Design review of a nanobody against a GreA/GreB domain protein

The target is a transcription elongation factor GreA/GreB N-terminal domain-containing protein from the Patescibacteria group. Its site is a helical surface that mixes hydrophobic, polar and charged side chains.

Target sequence, possibly one domain of the protein: MENEKLKNLEKELDLYRKKLTQMQKDWSASRGGSRYGDEYLEMQIKVYQDMIISVKKEIFELRRKK

Starting binder, a nanobody of 124 residues: EVQLVESGGGLVQPGGSLRLSCAASGFTISDNKMSWVRQAPGKGLEWIGRIADSGYTLYNPSLESLVTISRDNSKNTLYLQMNSLRAEDTATYYCARLFDGSGDGSGNYAGWVWGQGTTVTVSS

The two are predicted to dock like this:
Amino acid sequence: MENEKLKNLEKELDLYRKKLTQMQKDWSASRGGSRYGDEYLEMQIKVYQDMIISVKKEIFELRRKK
Amino acid sequence: EVQLVESGGGLVQPGGSLRLSCAASGFTISDNKMSWVRQAPGKGLEWIGRIADSGYTLYNPSLESLVTISRDNSKNTLYLQMNSLRAEDTATYYCARLFDGSGDGSGNYAGWVWGQGTTVTVSS
Repeated sequence: MENEKLKNLEKELDLYRKKLTQMQKDWSASRGGSRYGDEYLEMQIKVYQDMIISVKKEIFELRRKK
Repeated sequence: EVQLVESGGGLVQPGGSLRLSCAASGFTISDNKMSWVRQAPGKGLEWIGRIADSGYTLYNPSLESLVTISRDNSKNTLYLQMNSLRAEDTATYYCARLFDGSGDGSGNYAGWVWGQGTTVTVSS
């Protein structure tokens, strides 16, 4: 088991979740009174969602292997 | 000055292969998480994958069988190998340095450093 690899992935997941949460919070606020069109922010939210899915999958697979 | 410059794009036939390069300057790629992202015309961004500072790769599951990310640390260059290309792989491909959040407190939501992109057209 690569315990260090798993720890690093868990940190990465936590970082992505925090950034996604902040972006979603800001996205909600901008829809209520935005100075900008928010296509850019919406696209970045999608990218982070995809990264989170991938990191979660890898963590699950590593835990299953021992 | 931090820069990322993608190259290697062009016209390729369906079923073909292509390797894209991303030359980095102003920072060391092996100290960072590096990513490839693409944007097809009129579409949003699609994350392809990333290589961690350790060298460990992680891919978007939908693309995992078609792509390989690698790097040459002596050239400070990131690569994306793409195989079995299809028309839907037509896009502008960007490399990026991921922001890892090591206490920086940045106000930028993405925190990424981006290149200008290189365009791949898959057409018969």

Numbering is sequential along each chain and follows no antibody scheme. All structures and effects on binding are computed rather than measured. Each design is built on and compared with the best one so far, called the reference.

With Y to D at position 56 in CDR2 and N to S at position 108 in CDR3, predicted association with the target improves. Y56 has no stable partner, whereas D56 grazes target K5, and position 108 lightly touches target K19 before and after. Elsewhere, binder W47 gains a backbone hydrogen bond to target D50, while binder W112 loses its hydrogen bond to target Y48. Neither replacement can be credited alone, and both enter the reference.

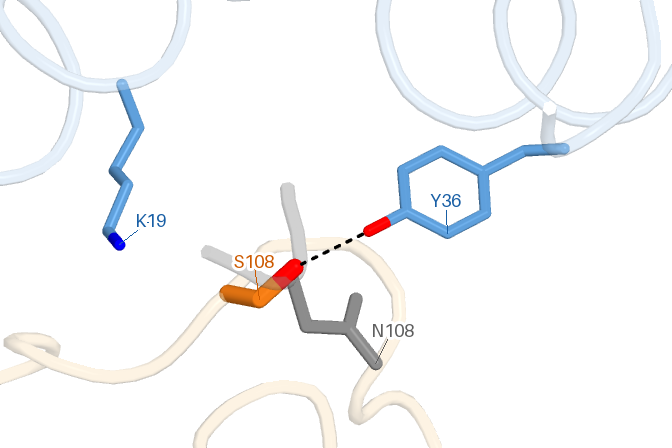
N to S at position 108, with the old side chain in gray, the new one in orange, and target K19 and Y36 in blue. These views use one predicted model apiece and draw its polar contacts as dashes; the text follows the consensus of the predictions, so the two can differ.

For G to N at position 103 in CDR3, predicted affinity is about that of the reference. The glycine makes no lasting contact and the asparagine only brushes target L15, apparently adding little. G103 stays.

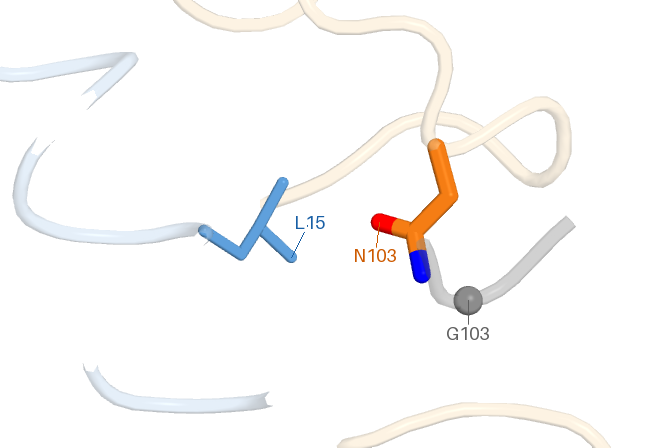
G to N at position 103, overlaid beside target L15.

If L to S at position 58 in CDR2 is introduced, binding is expected to weaken. The leucine rests against target S54, V55 and E58, while the serine scarcely reaches the latter two. A small polar group probably leaves this patch poorly covered, and L58 is retained.

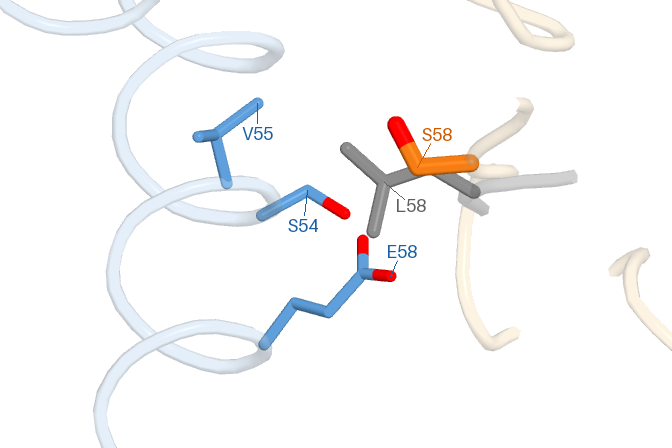
L to S at position 58, with target S54, V55 and E58.

The design with L to N at position 58 and Y to F at position 59 shows reduced predicted binding. N58 hydrogen bonds to target S54 and E58 but gives up the leucine's contact with V55. Position 59 keeps its backbone hydrogen bond to target S54. Polar bonds seem a poor exchange for hydrophobic packing here, although F59 may contribute. Neither is kept.

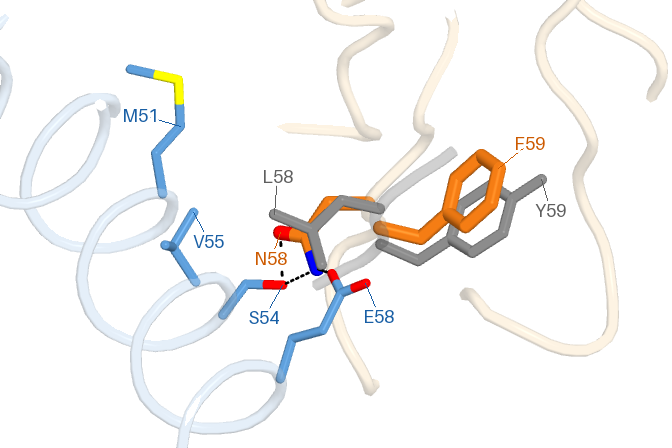
L to N at position 58 and Y to F at position 59, with target M51, S54, V55 and E58.

Modelled binding after K to F at position 33 in CDR1 improves. Both side chains lie against target E12, and the lysine forms no salt bridge with it. The ring may offer a broader packing surface without the cost of partly burying a charge. F33 joins the reference.

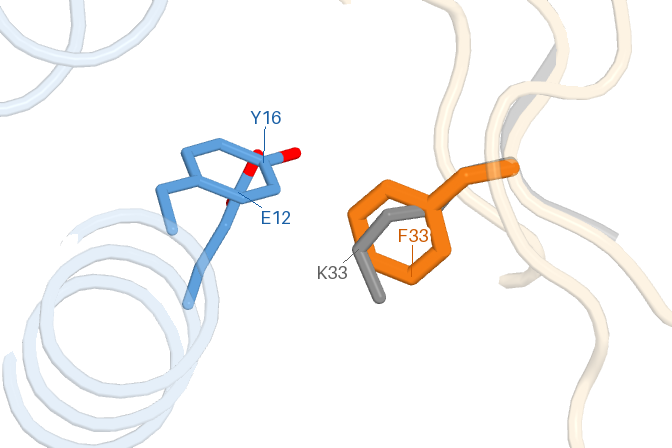
K to F at position 33, with target E12 and Y16.

With Y to F at position 109 and W to Y at position 112, both in CDR3, computed association deteriorates sharply. Position 109 keeps target L41 but loses Q44, and position 112 keeps target Q44 while trading V47 for Y48. Backbone hydrogen bonds from binder L45 and W47 to target K46 and D50 also disappear. The missing hydroxyl at 109 may matter, but the pair does not isolate it. Both are dropped.

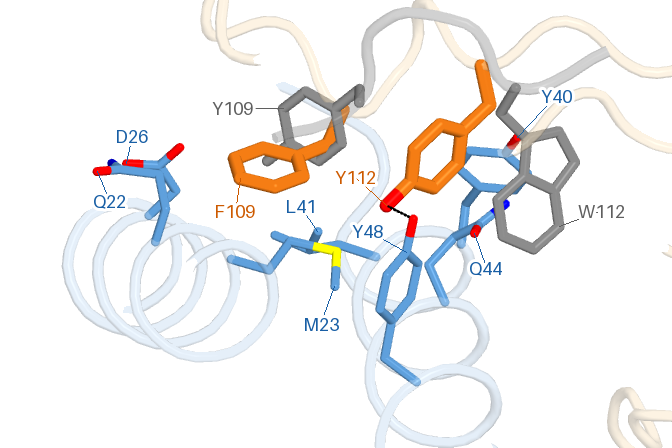
Y to F at position 109 and W to Y at position 112, with target residues including D26, L41, Q44 and Y48.

For Y to R at position 109 alone, predicted affinity is lower than the reference's. The tyrosine lies against target L41 and Q44, whereas the arginine only skims Y40. A flexible, charged chain seems unable to stand in for the ring, so Y109 remains.

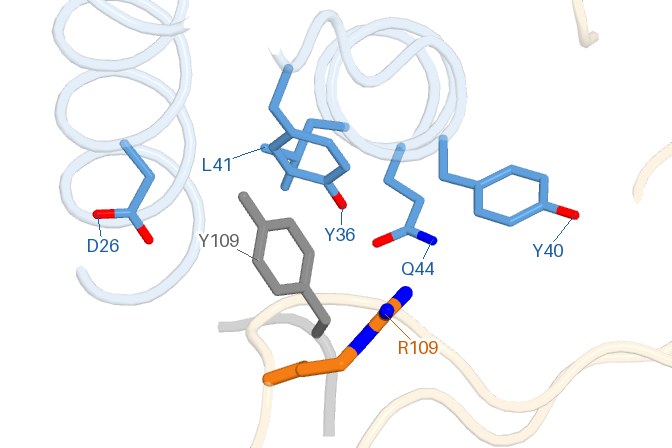
Y to R at position 109, with target D26, Y36, Y40, L41 and Q44.

If D to Y at position 56 and G to S at position 105 in CDR3 are introduced, binding is expected to improve. Position 56 returns to its starting residue and loses its faint contact with target K5, while S105 brushes target L15 and K18, where the glycine has no stable partner. Such light contacts do not explain the gain. Both replacements are carried forward.

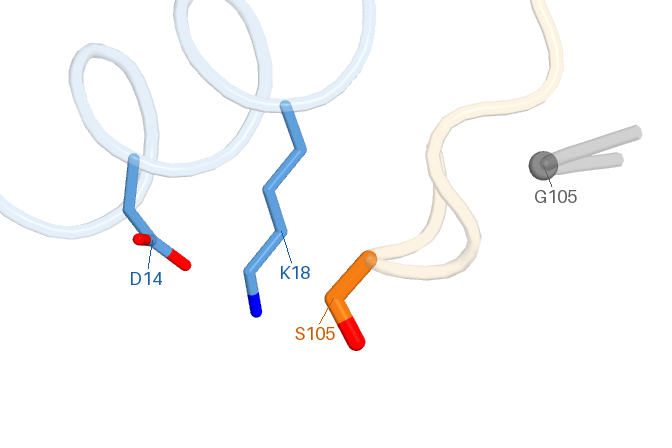
G to S at position 105, overlaid beside target D14 and K18.

The design with G to W at position 103 and W to I at position 112 shows reduced modelled binding. W103 spreads over target K11, E12 and L15, where the glycine only grazes L15. I112 keeps target Q44 but exchanges Y40 and V47 for Y48. Binder F99 and W114 lose their respective contacts with target K19 and M43, so the new packing may come at the expense of the old. The reference stands.

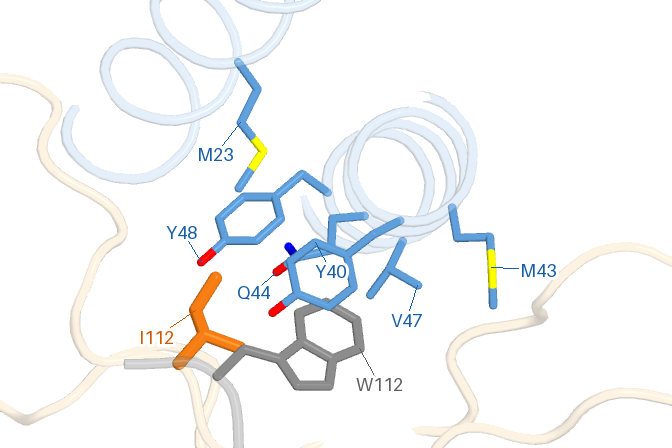
W to I at position 112, with target residues including Y40, Q44, V47 and Y48.

Predicted binding after L to M at position 58 and W to F at position 112 deteriorates. Both replacements are conservative, yet M58 loses target E58 and F112 loses target V47. Hydrophobic character alone may not preserve the fit, though either change could be responsible. Neither is adopted.

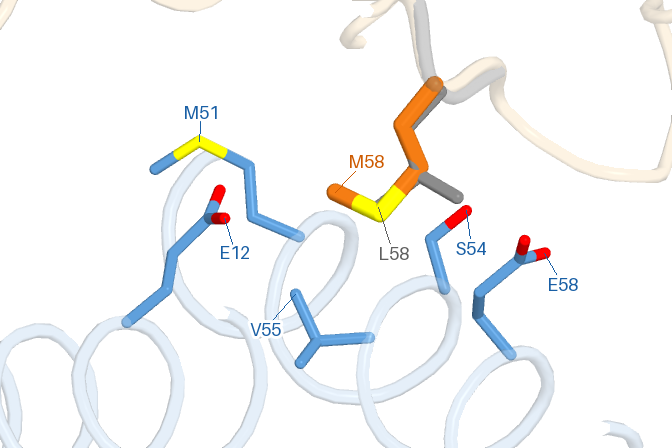
L to M at position 58, with target E12, M51, S54, V55 and E58.

With W to A at position 112, computed association seems to hold. The tryptophan covers target Y40, Q44 and V47, while the alanine hardly reaches the first two. Binder L98 picks up target V47 and Y48, which may compensate. This cautions against blaming position 112 alone for the earlier paired losses. The reference keeps W112.

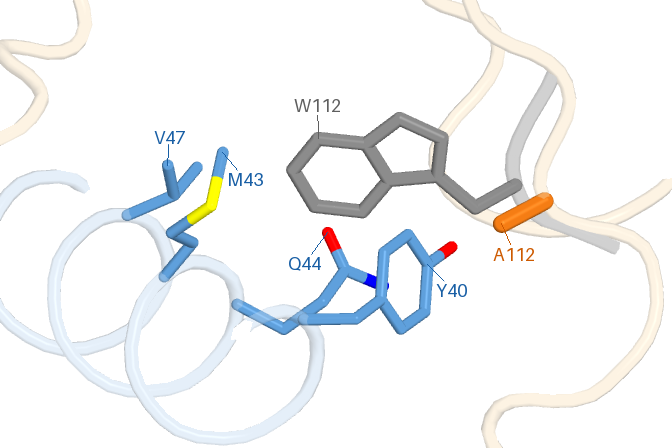
W to A at position 112, with target Y40, M43, Q44 and V47.

For L to F at position 58 with Y to T at position 109, predicted affinity is far lower. In the current reference, L58 covers target S54, V55 and E58, and Y109 sits among target Q22, M23, D26 and L41, hydrogen bonding to D26. The new design cannot be placed reliably on the target, so its contacts are unknown. It is set aside.

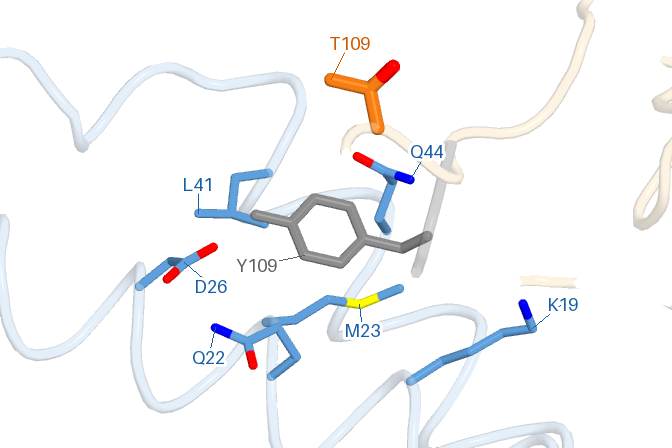
Y to T at position 109, laid onto the reference pose, with target residues including Q22, M23, D26 and L41.

If Y to S at position 109 and W to F at position 112 are introduced, binding is expected to weaken greatly. S109 loses the tyrosine's packing and its bond to target D26, merely grazing Y40 and Q44, while F112 still meets target Q44 and V47. Since alanine is tolerated at 112, position 109 is the likelier cause, though it is not isolated. Neither is kept.

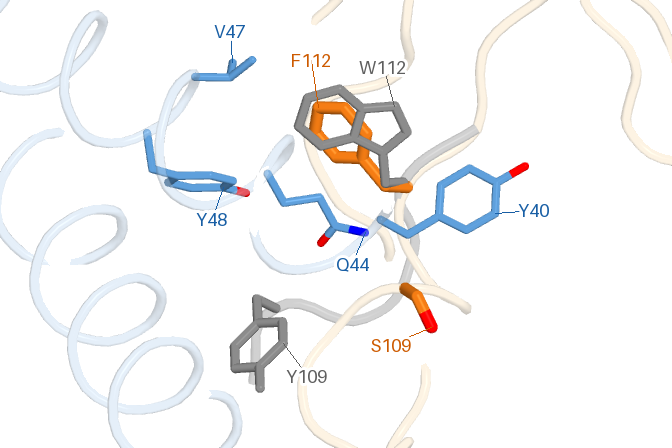
Y to S at position 109 and W to F at position 112, overlaid beside target Y40, Q44, V47 and Y48.

The design with D to L at position 104 in CDR3 shows essentially unchanged predicted binding. The aspartate lightly touches target L15 and K19, and the leucine K11 and L15. That such different side chains fare alike suggests a peripheral position. D104 stays.

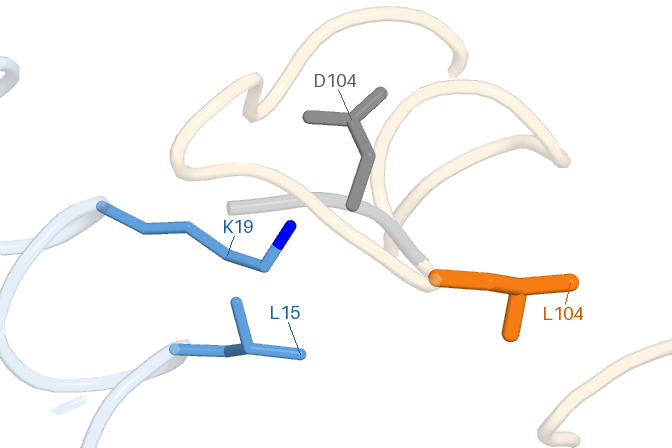
D to L at position 104, with target L15 and K19.

Modelled binding after R to N at position 50 in CDR2 deteriorates severely. The arginine's salt bridge with target E12 gives way to a hydrogen bond with target Y16. The binder shifts, and its L45 and W47 lose their backbone hydrogen bonds. The long, positive side chain probably anchors the pose, and R50 is retained.

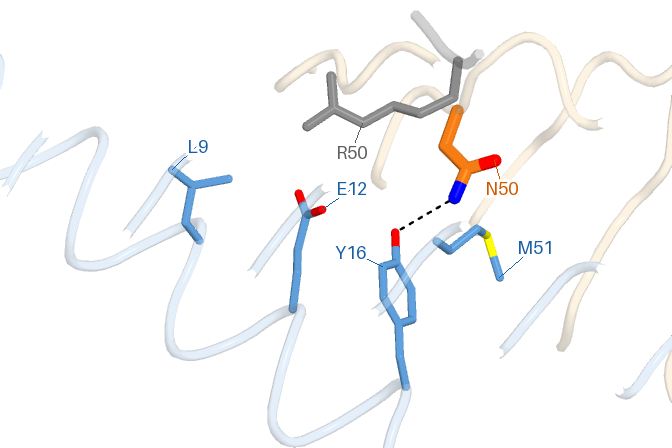
R to N at position 50, with target L9, E12, Y16 and M51.

With S to Q at position 108, predicted association weakens. The serine makes a backbone hydrogen bond to target K19, whereas the glutamine finds no stable partner, and binder Y109 loses target Q22. A small residue may suit this part of the loop, consistent with the earlier design that replaces asparagine. S108 remains.

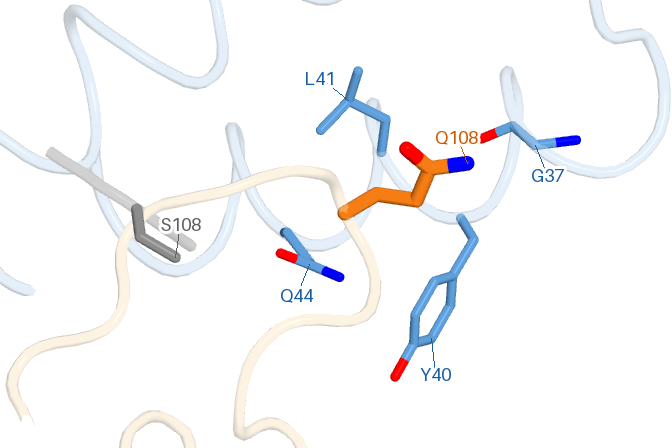
S to Q at position 108, overlaid beside target G37, Y40, L41 and Q44.

For G to L at position 107 with G to M at position 111, both in CDR3, computed affinity is far below the reference's. G107 skims target K18, K19 and Q22, while L107 makes no lasting contact, nor does either residue at 111. Binder L45 and W47 again lose their backbone hydrogen bonds. The loop may need the flexibility or small size of one or both glycines, and both stay.

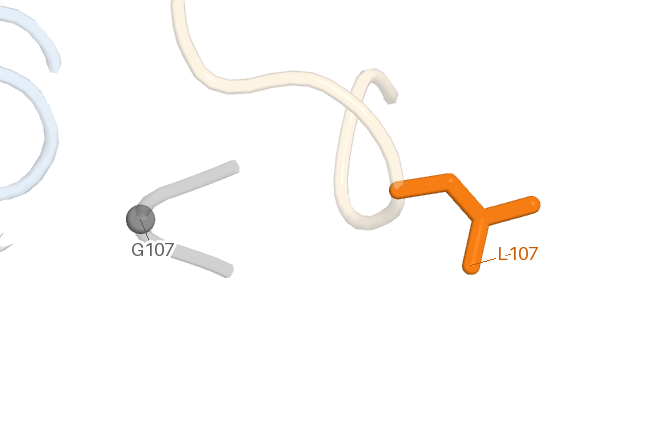
G to L at position 107, overlaid, with no target residue near enough to draw.

The best design overall carries K to F at position 33, G to S at position 105 and N to S at position 108, with Y56 as at the start. Its predicted binding is far better than the starting binder's, and its interface is modelled with moderate confidence.

Its sequence: EVQLVESGGGLVQPGGSLRLSCAASGFTISDNFMSWVRQAPGKGLEWIGRIADSGYTLYNPSLESLVTISRDNSKNTLYLQMNSLRAEDTATYYCARLFDGSGDSSGSYAGWVWGQGTTVTVSS

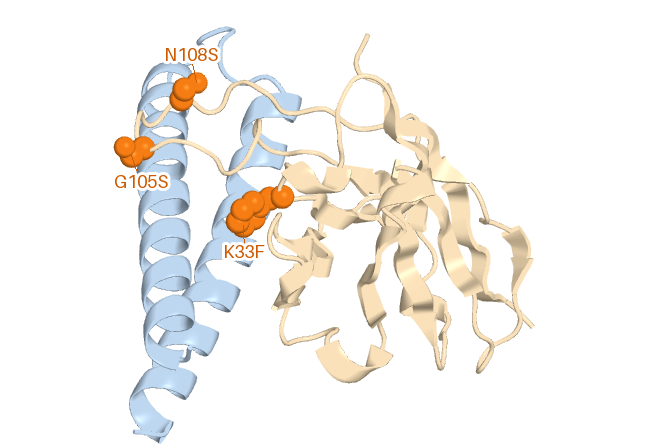
The whole final complex, with the target in pale blue, the binder in pale orange and side chains that differ from the start as orange spheres.

The predictions favor a binder with arginine at 50 to pair with target E12, phenylalanine at 33 against that same residue, leucine at 58 over target S54, V55 and E58, and tyrosine at 109 to pack near target M23 and L41 and bond to D26. Binder L45, W47, L98 and F99 supply further hydrophobic contact, though none is varied here. In CDR3 the predictions favor serine at 108 and, on paired evidence only, serine at 105 and glycine at 107 and 111. Asparagine at 103, leucine at 104 and alanine at 112 are each tolerated. The predictions argue against removing the salt bridge, making position 58 polar, replacing Y109 or adding bulk to the small residues around it.